# A nanobody against a bacterial DUF1330 protein

The target is a bacterial protein containing a DUF1330 domain. The site lies on its helices, where nonpolar side chains sit among charged and polar ones.

Target sequence: MPSYIVVDLTPINKEKLAEYSALAAETLAPFNGHFIAKGESQALHGDKPHPLKAILEFPDKESAINWYHSDAYQAIIPIREQAIQCQFHLL

Starting binder, a 117-residue nanobody: EVQLVESGGGLVQPGRSLTLSCAASGFTFDLSLMGWYRQAPGKQRELVAAIVYTIITYADSVKGRFTISRDNAKNSIYLQMNSLRPEDTALYYCAALPKDSDNGDYWGQGTQVTVSS

This is the structural model for those sequences.
């Protein structure tokens, strides 16, 4: 059963975001994760808390959780915090 | 106290190779994001290569020519620069972002690489 991580984000620093994104993409392969959507969101109803959204797909919920808590991903959280204000939700 | 000390820069002819070294201390090396950045005159500092665990990324302009590596026993990272071009001329910085950093990025003083005939 696939699992998803939904990320809502606001860029703070464009250069740090580019660096974070390149590193984050490299952390996904060991967990068979990949992006299925990303970009600027448009509100069809309600307010949107952030202008950008990304959706990651994993084979199962355990893979998504293990990716997020992996040593490699956790090590890039400091650059993530410089790059974006964000929320991560697991489905 | 975090310290990063670069070495290995110099003046070389186009097409030649150099190896840069960065010795690190004052933080848990194995768990930290390490990288090489460069700044050419009149340009903004740019990422060249970064490494954390087995994850490596390169700037498009250096892929296939440069190789980053780390030696955890020596608390060091390296940048092997092959097929150097005049546009690689820059001040090269070692940078670290420790997992539990209180102060953001740490930077070395830089080592100059000049590629000229």
């Amino acid at each position: 059963m696939p699992s998803y991580i939904v990320v809502d984000l606001t860029p703070i620093n464009k250069e740090k975001l580019a660096e974070y994104s390149a590193l984050a993409a490299e952390t996904l392969a060991p967990f068979n994760g990949h992006f299925i959507a990303k970009g600027e969101s448009q509100a069809l109803h309600g307010d949107k808390p952030h202008p950008l959204k990304a959706i990651l797909e994993f084979p199962d919920k355990e893979s998504a959780i293990n990716w997020y808590h992996s040593d490699a991903y956790q090590a890039i959280i400091p650059i993530r915090e410089q790059a974006i204000q964000c929320q991560f939700h697991l489905l | 106290e975090v310290q990063l000390v670069e070495s290995g820069g110099g003046l070389v002819q186009p097409g030649r190779s150099l190896t840069l070294s960065c010795a690190a201390s004052g933080f848990t090396f194995d768990l930290s994001l390490m990288g090489w950045y460069r700044q050419a005159p009149g340009k903004q500092r740019e990422l060249v290569a970064a490494i954390v665990y087995t994850i490596i990324t390169y700037a498009d302009s250096v892929k296939g020519r440069f190789t980053i590596s780390r030696d955890n026993a020596k608390n060091s990272i390296y940048l092997q620069m092959n097929s150097l071009r005049p546009e690689d001329t820059a001040l090269y910085y070692c940078a670290a972002l420790p997992k539990d950093s209180d102060n953001g990025d740490y930077w070395g003083q830089g080592t100059q690489v000049t590629v000229s005939s």

Every structure and binding outcome here is computed, and none is measured. Residues are numbered sequentially along each chain, without an antibody numbering scheme.

The site spans two stretches of the target, E15 to T27 and D71 to Q82. The binder meets them with its three variable loops: L33 in CDR1, Y53, I55 and T57 in CDR2, and L97 and D105 in CDR3. Its framework adds Y37 and L47. Each design is compared with the current lead, initially the starting sequence.

## Polar contacts and the edges of the interface

The first design pairs V52D and I56L in CDR2, and the takeaway is that predicted binding deteriorates. Binder V52 grazes target A75 and I76, and binder I56 grazes target E26. The variant cannot be placed reliably. A charge beside nonpolar residues may be costly, but the two substitutions cannot be judged separately.

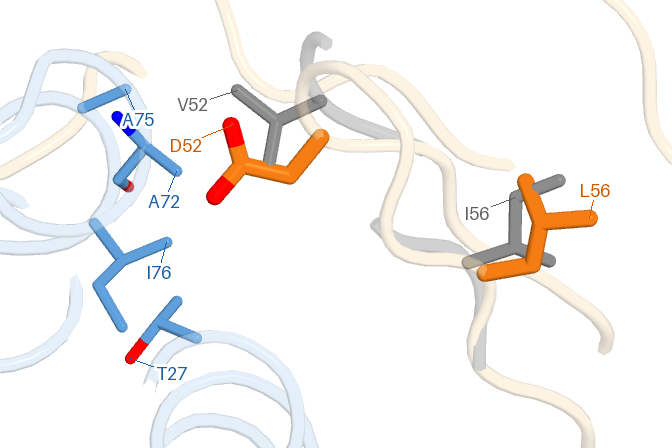
V52D and I56L laid onto the earlier pose, with old side chains gray, new ones orange, and target T27, A72, A75 and I76 blue. Only one of the repeated predictions is pictured each time, with dashes for its possible hydrogen bonds; the description keeps to bonds found in a majority of the models.

According to the prediction, the D105T variant binds worse than the current lead. In CDR3, D105 forms a salt bridge with target K16 and a hydrogen bond to target Q82. With threonine the pose becomes uncertain, plausibly because a neutral side chain cannot balance the lysine's charge.

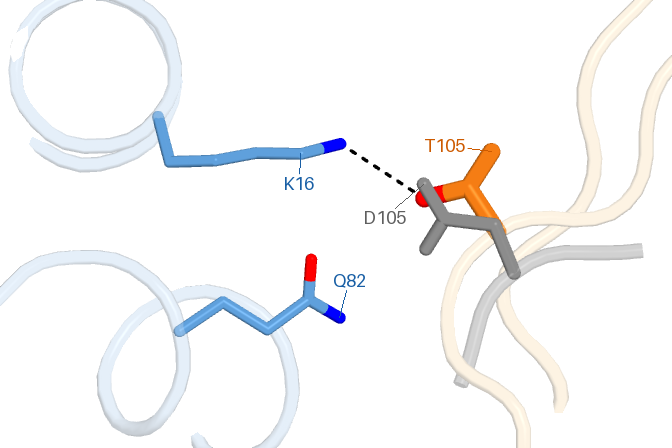
D105T beside target K16 and Q82.

L31I, in CDR1, seems to enhance predicted affinity. Isoleucine branches closer to the backbone than leucine, which might influence the loop's shape. Both only brush target A75, however, so the contacts do not explain the gain. This design becomes the current lead.

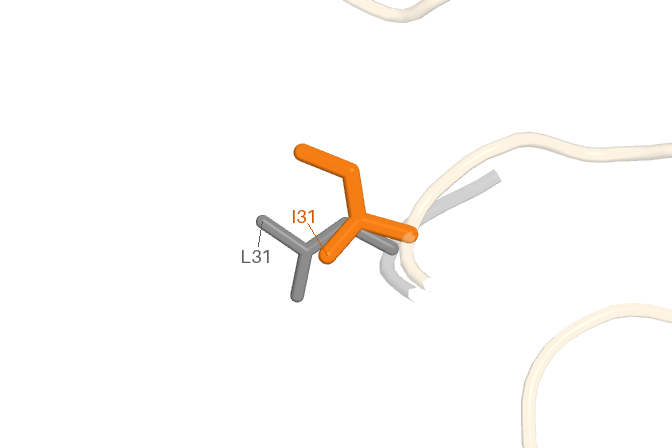
L31I, with no target residue near enough to draw.

According to the structural model, I56T decreases binding. This CDR2 position has only a glancing contact with target E26, before and after. Threonine is smaller and more polar, but no change in contacts accounts for the loss. The current lead keeps I56.

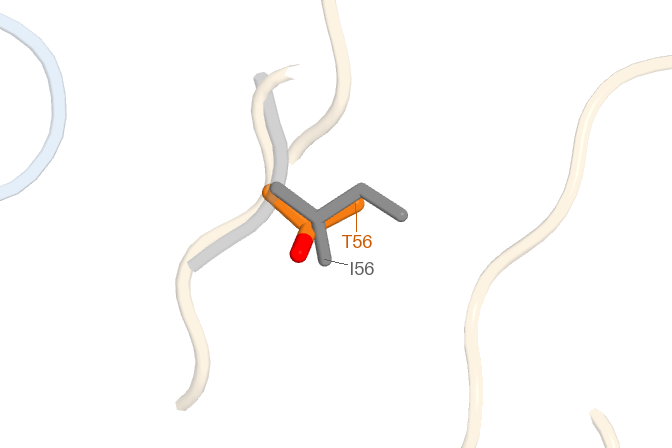
I56T, with no target residue within drawing range.

Here's the takeaway for P98V: predicted binding deteriorates. P98 in CDR3 lightly touches target P78, while valine makes no consistent contact. Because proline restricts the backbone, its value may lie more in shaping the loop than in that small contact.

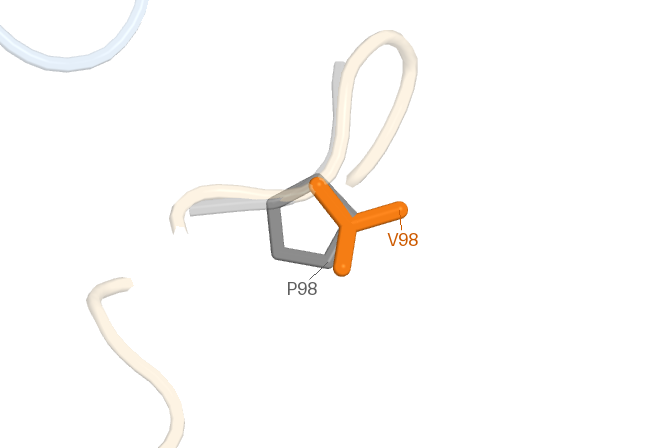
P98V, with no target residue close enough to show.

## Packing against the helices

According to the prediction, the Y53M variant binds about as well as the current lead. Y53 in CDR2 rests against target D71, A72 and A75, and methionine retains the first two. A long nonpolar side chain apparently can stand in for the ring and its hydroxyl. With no clear gain, Y53 stays.

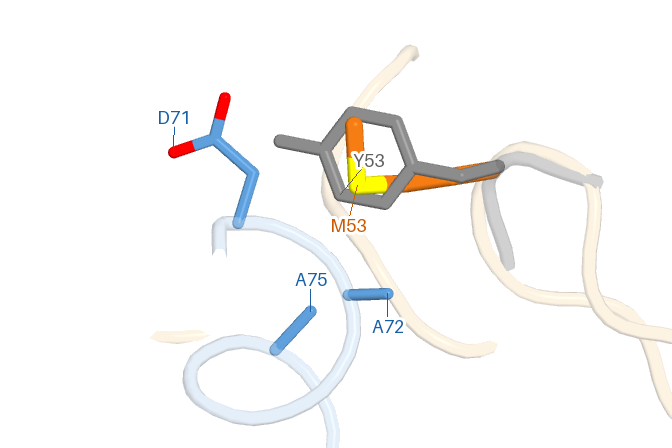
Y53M beside target D71, A72 and A75.

L97S seems to diminish predicted affinity sharply. L97 in CDR3 lies against target P78 and I79, a nonpolar surface well suited to leucine. The serine variant has no dependable pose, probably because a short polar side chain leaves that surface poorly covered.

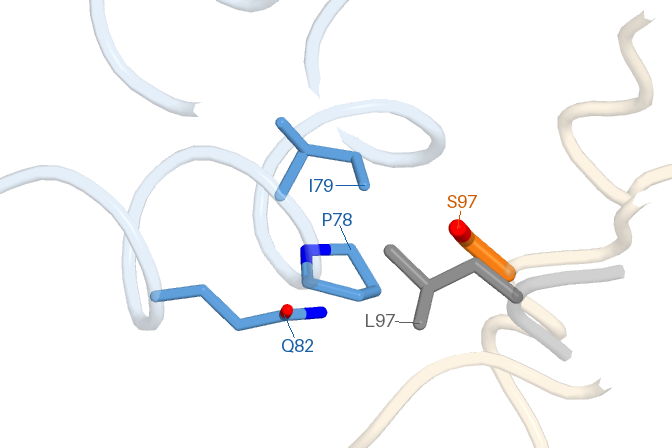
L97S beside target P78, I79 and Q82.

According to the structural model, L33Y together with Y53N greatly decreases binding. L33 in CDR1 contacts target L23 and I79, linking the two stretches of the site, while binder Y53 covers target D71, A72 and A75. The variant's placement is unresolved. Tyrosine may crowd the first patch and asparagine may underfill the second, but their shares of the loss are unknown.

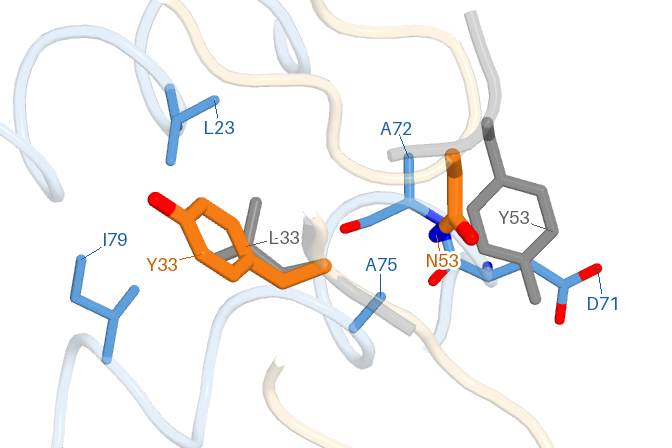
L33Y and Y53N laid onto the earlier pose, with target L23, D71, A72, A75 and I79.

The takeaway for Y53G is that predicted binding deteriorates severely. Glycine removes the side chain that covers target D71, A72 and A75, and no reliable pose remains. Since methionine is tolerated, the likely need is enough bulk to reach this helix. Glycine may also loosen the loop.

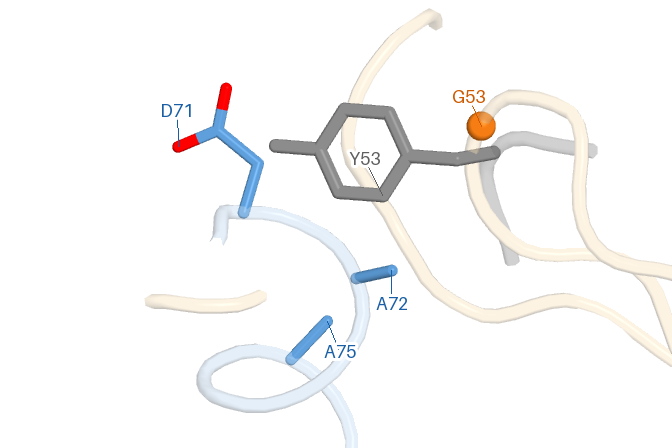
Y53G beside target D71, A72 and A75.

The variant combining Y53E and D105Y is predicted to bind far worse than the current lead. Y53E puts a negative charge where the ring meets target D71, itself negative, and D105Y removes the charge that pairs with target K16. Either could hurt, though the new contacts cannot be established and neither substitution is tested alone.

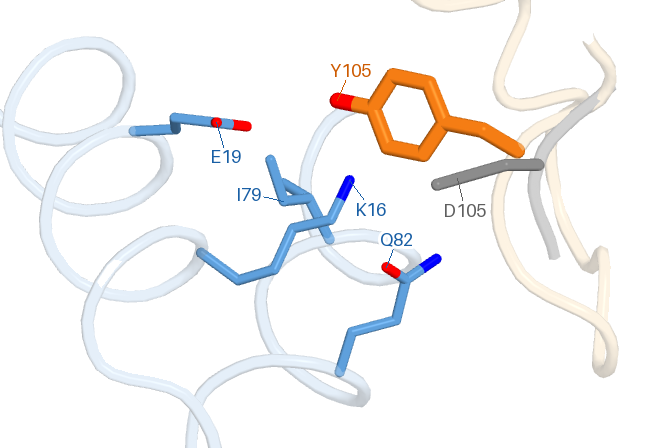
D105Y, from the double variant laid onto the earlier pose, with target K16, E19, I79 and Q82.

L33F seems to diminish computed affinity greatly. Leucine fits against target L23 and I79, whereas the phenylalanine variant finds no convincing placement. Both residues are hydrophobic, so size and shape probably matter here: a rigid ring may be too large. That reading also fits the design containing L33Y.

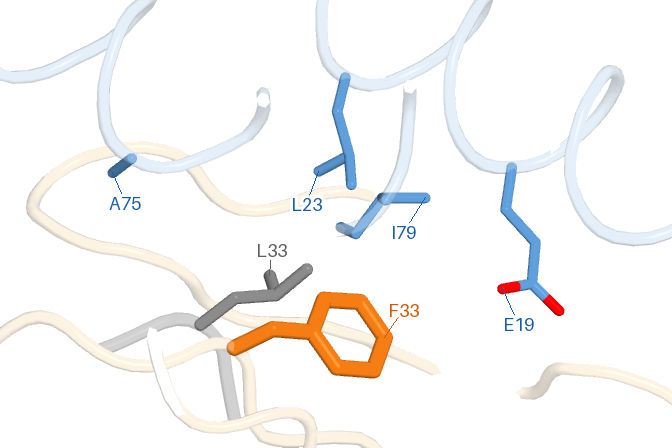
L33F beside target E19, L23, A75 and I79.

## CDR2 around target L23

According to the structural model, A50M leaves binding essentially unaffected. A50 only just reaches target L23, while methionine settles against both target E19 and L23. Extra contact need not bring a benefit, perhaps because holding a flexible side chain still has its own cost. The current lead keeps A50.

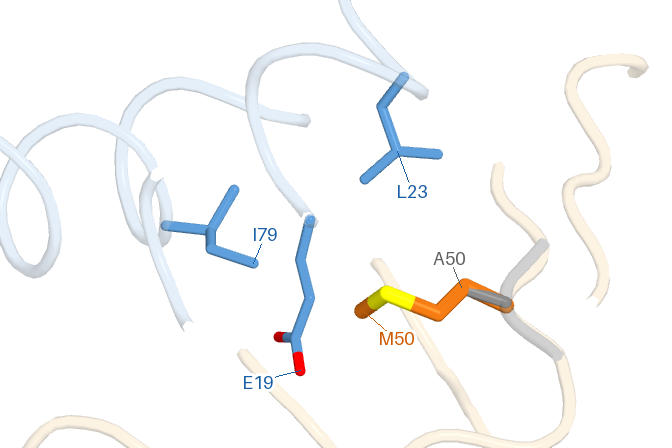
A50M beside target E19, L23 and I79.

Here's the takeaway for T57V: predicted binding improves. Both side chains sit against target A22 and L23. Valine has nearly the shape of threonine, with a methyl in place of the hydroxyl, so the likely benefit is a better chemical match to these nonpolar neighbors. The current lead now carries L31I and T57V.

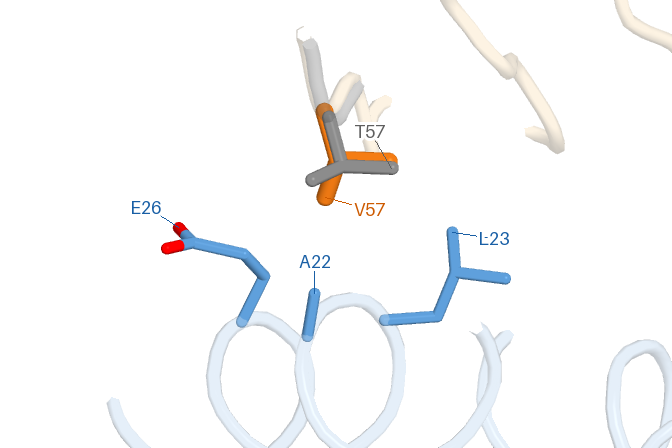
T57V beside target A22, L23 and E26.

## CDR2 and CDR3 across the site

According to the prediction, the variant with Y53W and L97D binds far worse than the current lead. Tryptophan enlarges the ring facing target D71, A72 and A75, and aspartate brings a charge to where leucine meets target P78 and I79. No trustworthy pose emerges. The L97S result makes aspartate a reasonable suspect, but the effect of Y53W alone is unknown.

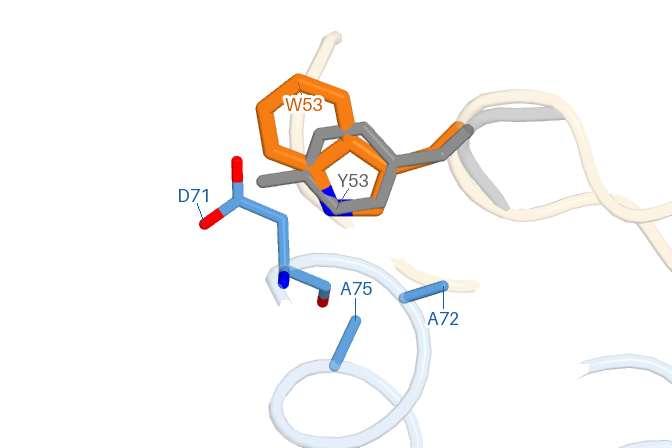
Y53W, from the double variant, beside target D71, A72 and A75.

D105W seems to diminish modelled affinity drastically. Tryptophan cannot reproduce aspartate's salt bridge to target K16, and the pose is too uncertain to show any bond to target Q82. The loss is larger than that for D105T in an earlier background, suggesting that bulk compounds the missing charge.

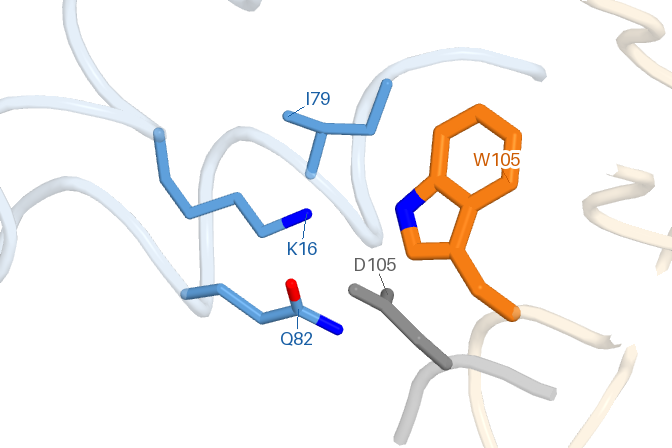
D105W beside target K16, I79 and Q82.

According to the structural model, Y53G, now made alongside V57, again greatly decreases binding. Without the ring against target D71, A72 and A75, the binder has no well-defined placement. The gain at position 57 apparently cannot make up for this loss in the same loop.

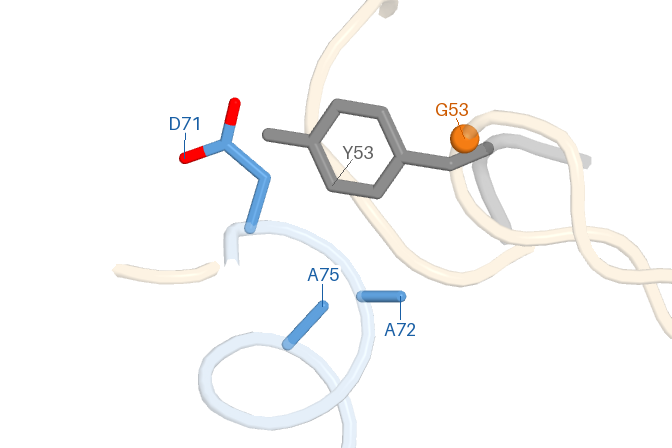
Y53G in the V57 background, beside target D71, A72 and A75.

For A50R, the takeaway is that predicted binding deteriorates. Where alanine skims target L23, arginine forms a salt bridge with target E19 but also approaches the positive target K16. Elsewhere, binder V52 gains packing against target A75, and binder D105 loses its hydrogen bond to target Q82. Repulsion and the lost bond may outweigh the gains, so judge a new charge against all its neighbors.

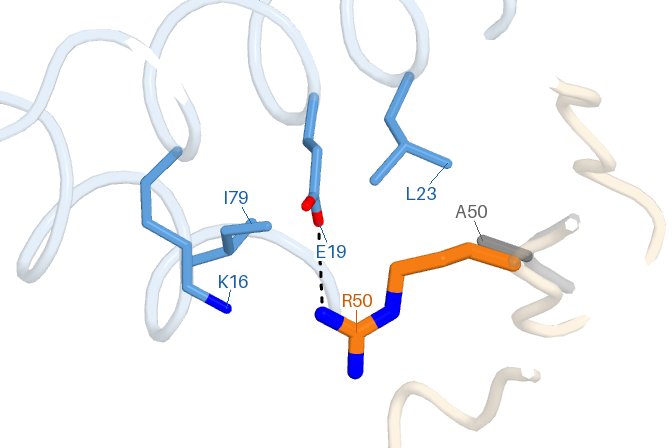
A50R beside target K16, E19, L23 and I79.

## CDR1, and CDR3 near target Q82

According to the prediction, the variant with S32A and G104Q binds better than the current lead. Position 32 in CDR1 has no persistent target contact in either form, and position 104 in CDR3 only grazes target Q82 in both. The change appears next door, where binder N103 gains packing against target P78 and a backbone hydrogen bond to target Q82. This suggests a shift in the loop, though neither substitution can be credited alone. Both are carried forward.

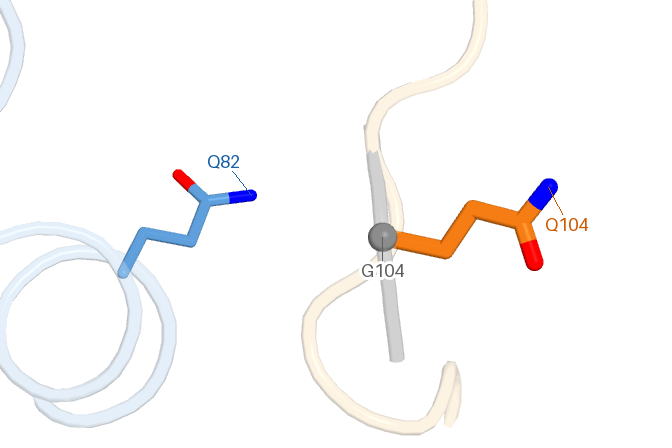
G104Q, from the double variant, beside target Q82.

N103W seems to diminish predicted affinity. Tryptophan keeps this CDR3 position's contact with target P78 and its backbone hydrogen bond to target Q82, and adds packing against target E81. These contacts do not explain the decline. N103 stays.

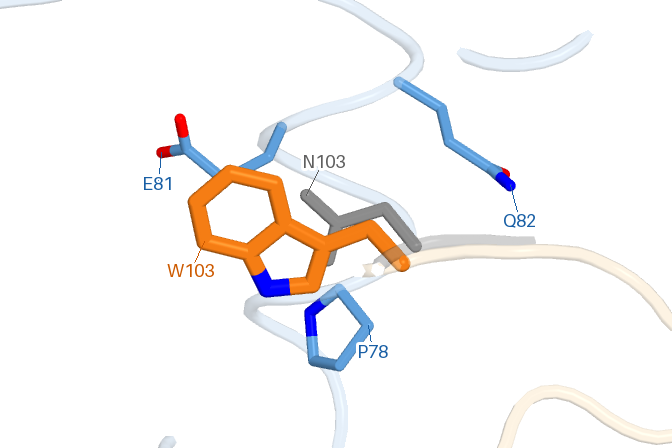
N103W beside target P78, E81 and Q82.

## The whole interface

The best design overall carries L31I, S32A, T57V and G104Q. It is predicted to bind far better than the start, and its interface is modelled with confidence.

Final sequence: EVQLVESGGGLVQPGRSLTLSCAASGFTFDIALMGWYRQAPGKQRELVAAIVYTIIVYADSVKGRFTISRDNAKNSIYLQMNSLRPEDTALYYCAALPKDSDNQDYWGQGTQVTVSS

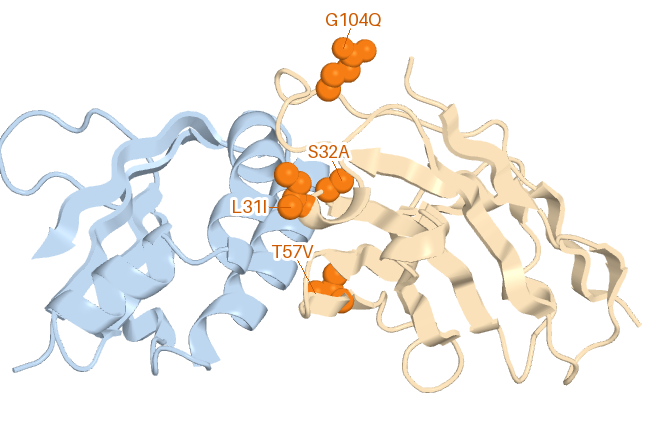
The final complex, with the target pale blue, the binder pale orange and side chains that differ from the start as orange spheres.

The predictions favor a binder that covers the target's nonpolar patch with hydrophobic side chains of moderate size: L33 on target L23 and I79, L97 on target P78 and I79, and V57 on target A22 and L23. Binder position 53 needs enough bulk to reach target D71 and A72, which tyrosine and methionine both supply.

Among polar contacts, they favor D105 paired with target K16 and Q82, and N103 with its backbone bonded to target Q82. Binder Y37 and L47 meet target E19, and binder I55 meets target E26 and T27, although no alternatives are tested there. At the binder's margins, the preferred residues are I31, I56, P98 and the pair A32 and Q104.

The predictions argue against an aromatic ring at binder position 33, glycine at 53, a small polar residue at 97, loss of the negative charge at 105, arginine at 50 and tryptophan at 103. On this target, they reward matching shape and chemistry more than simply adding contacts.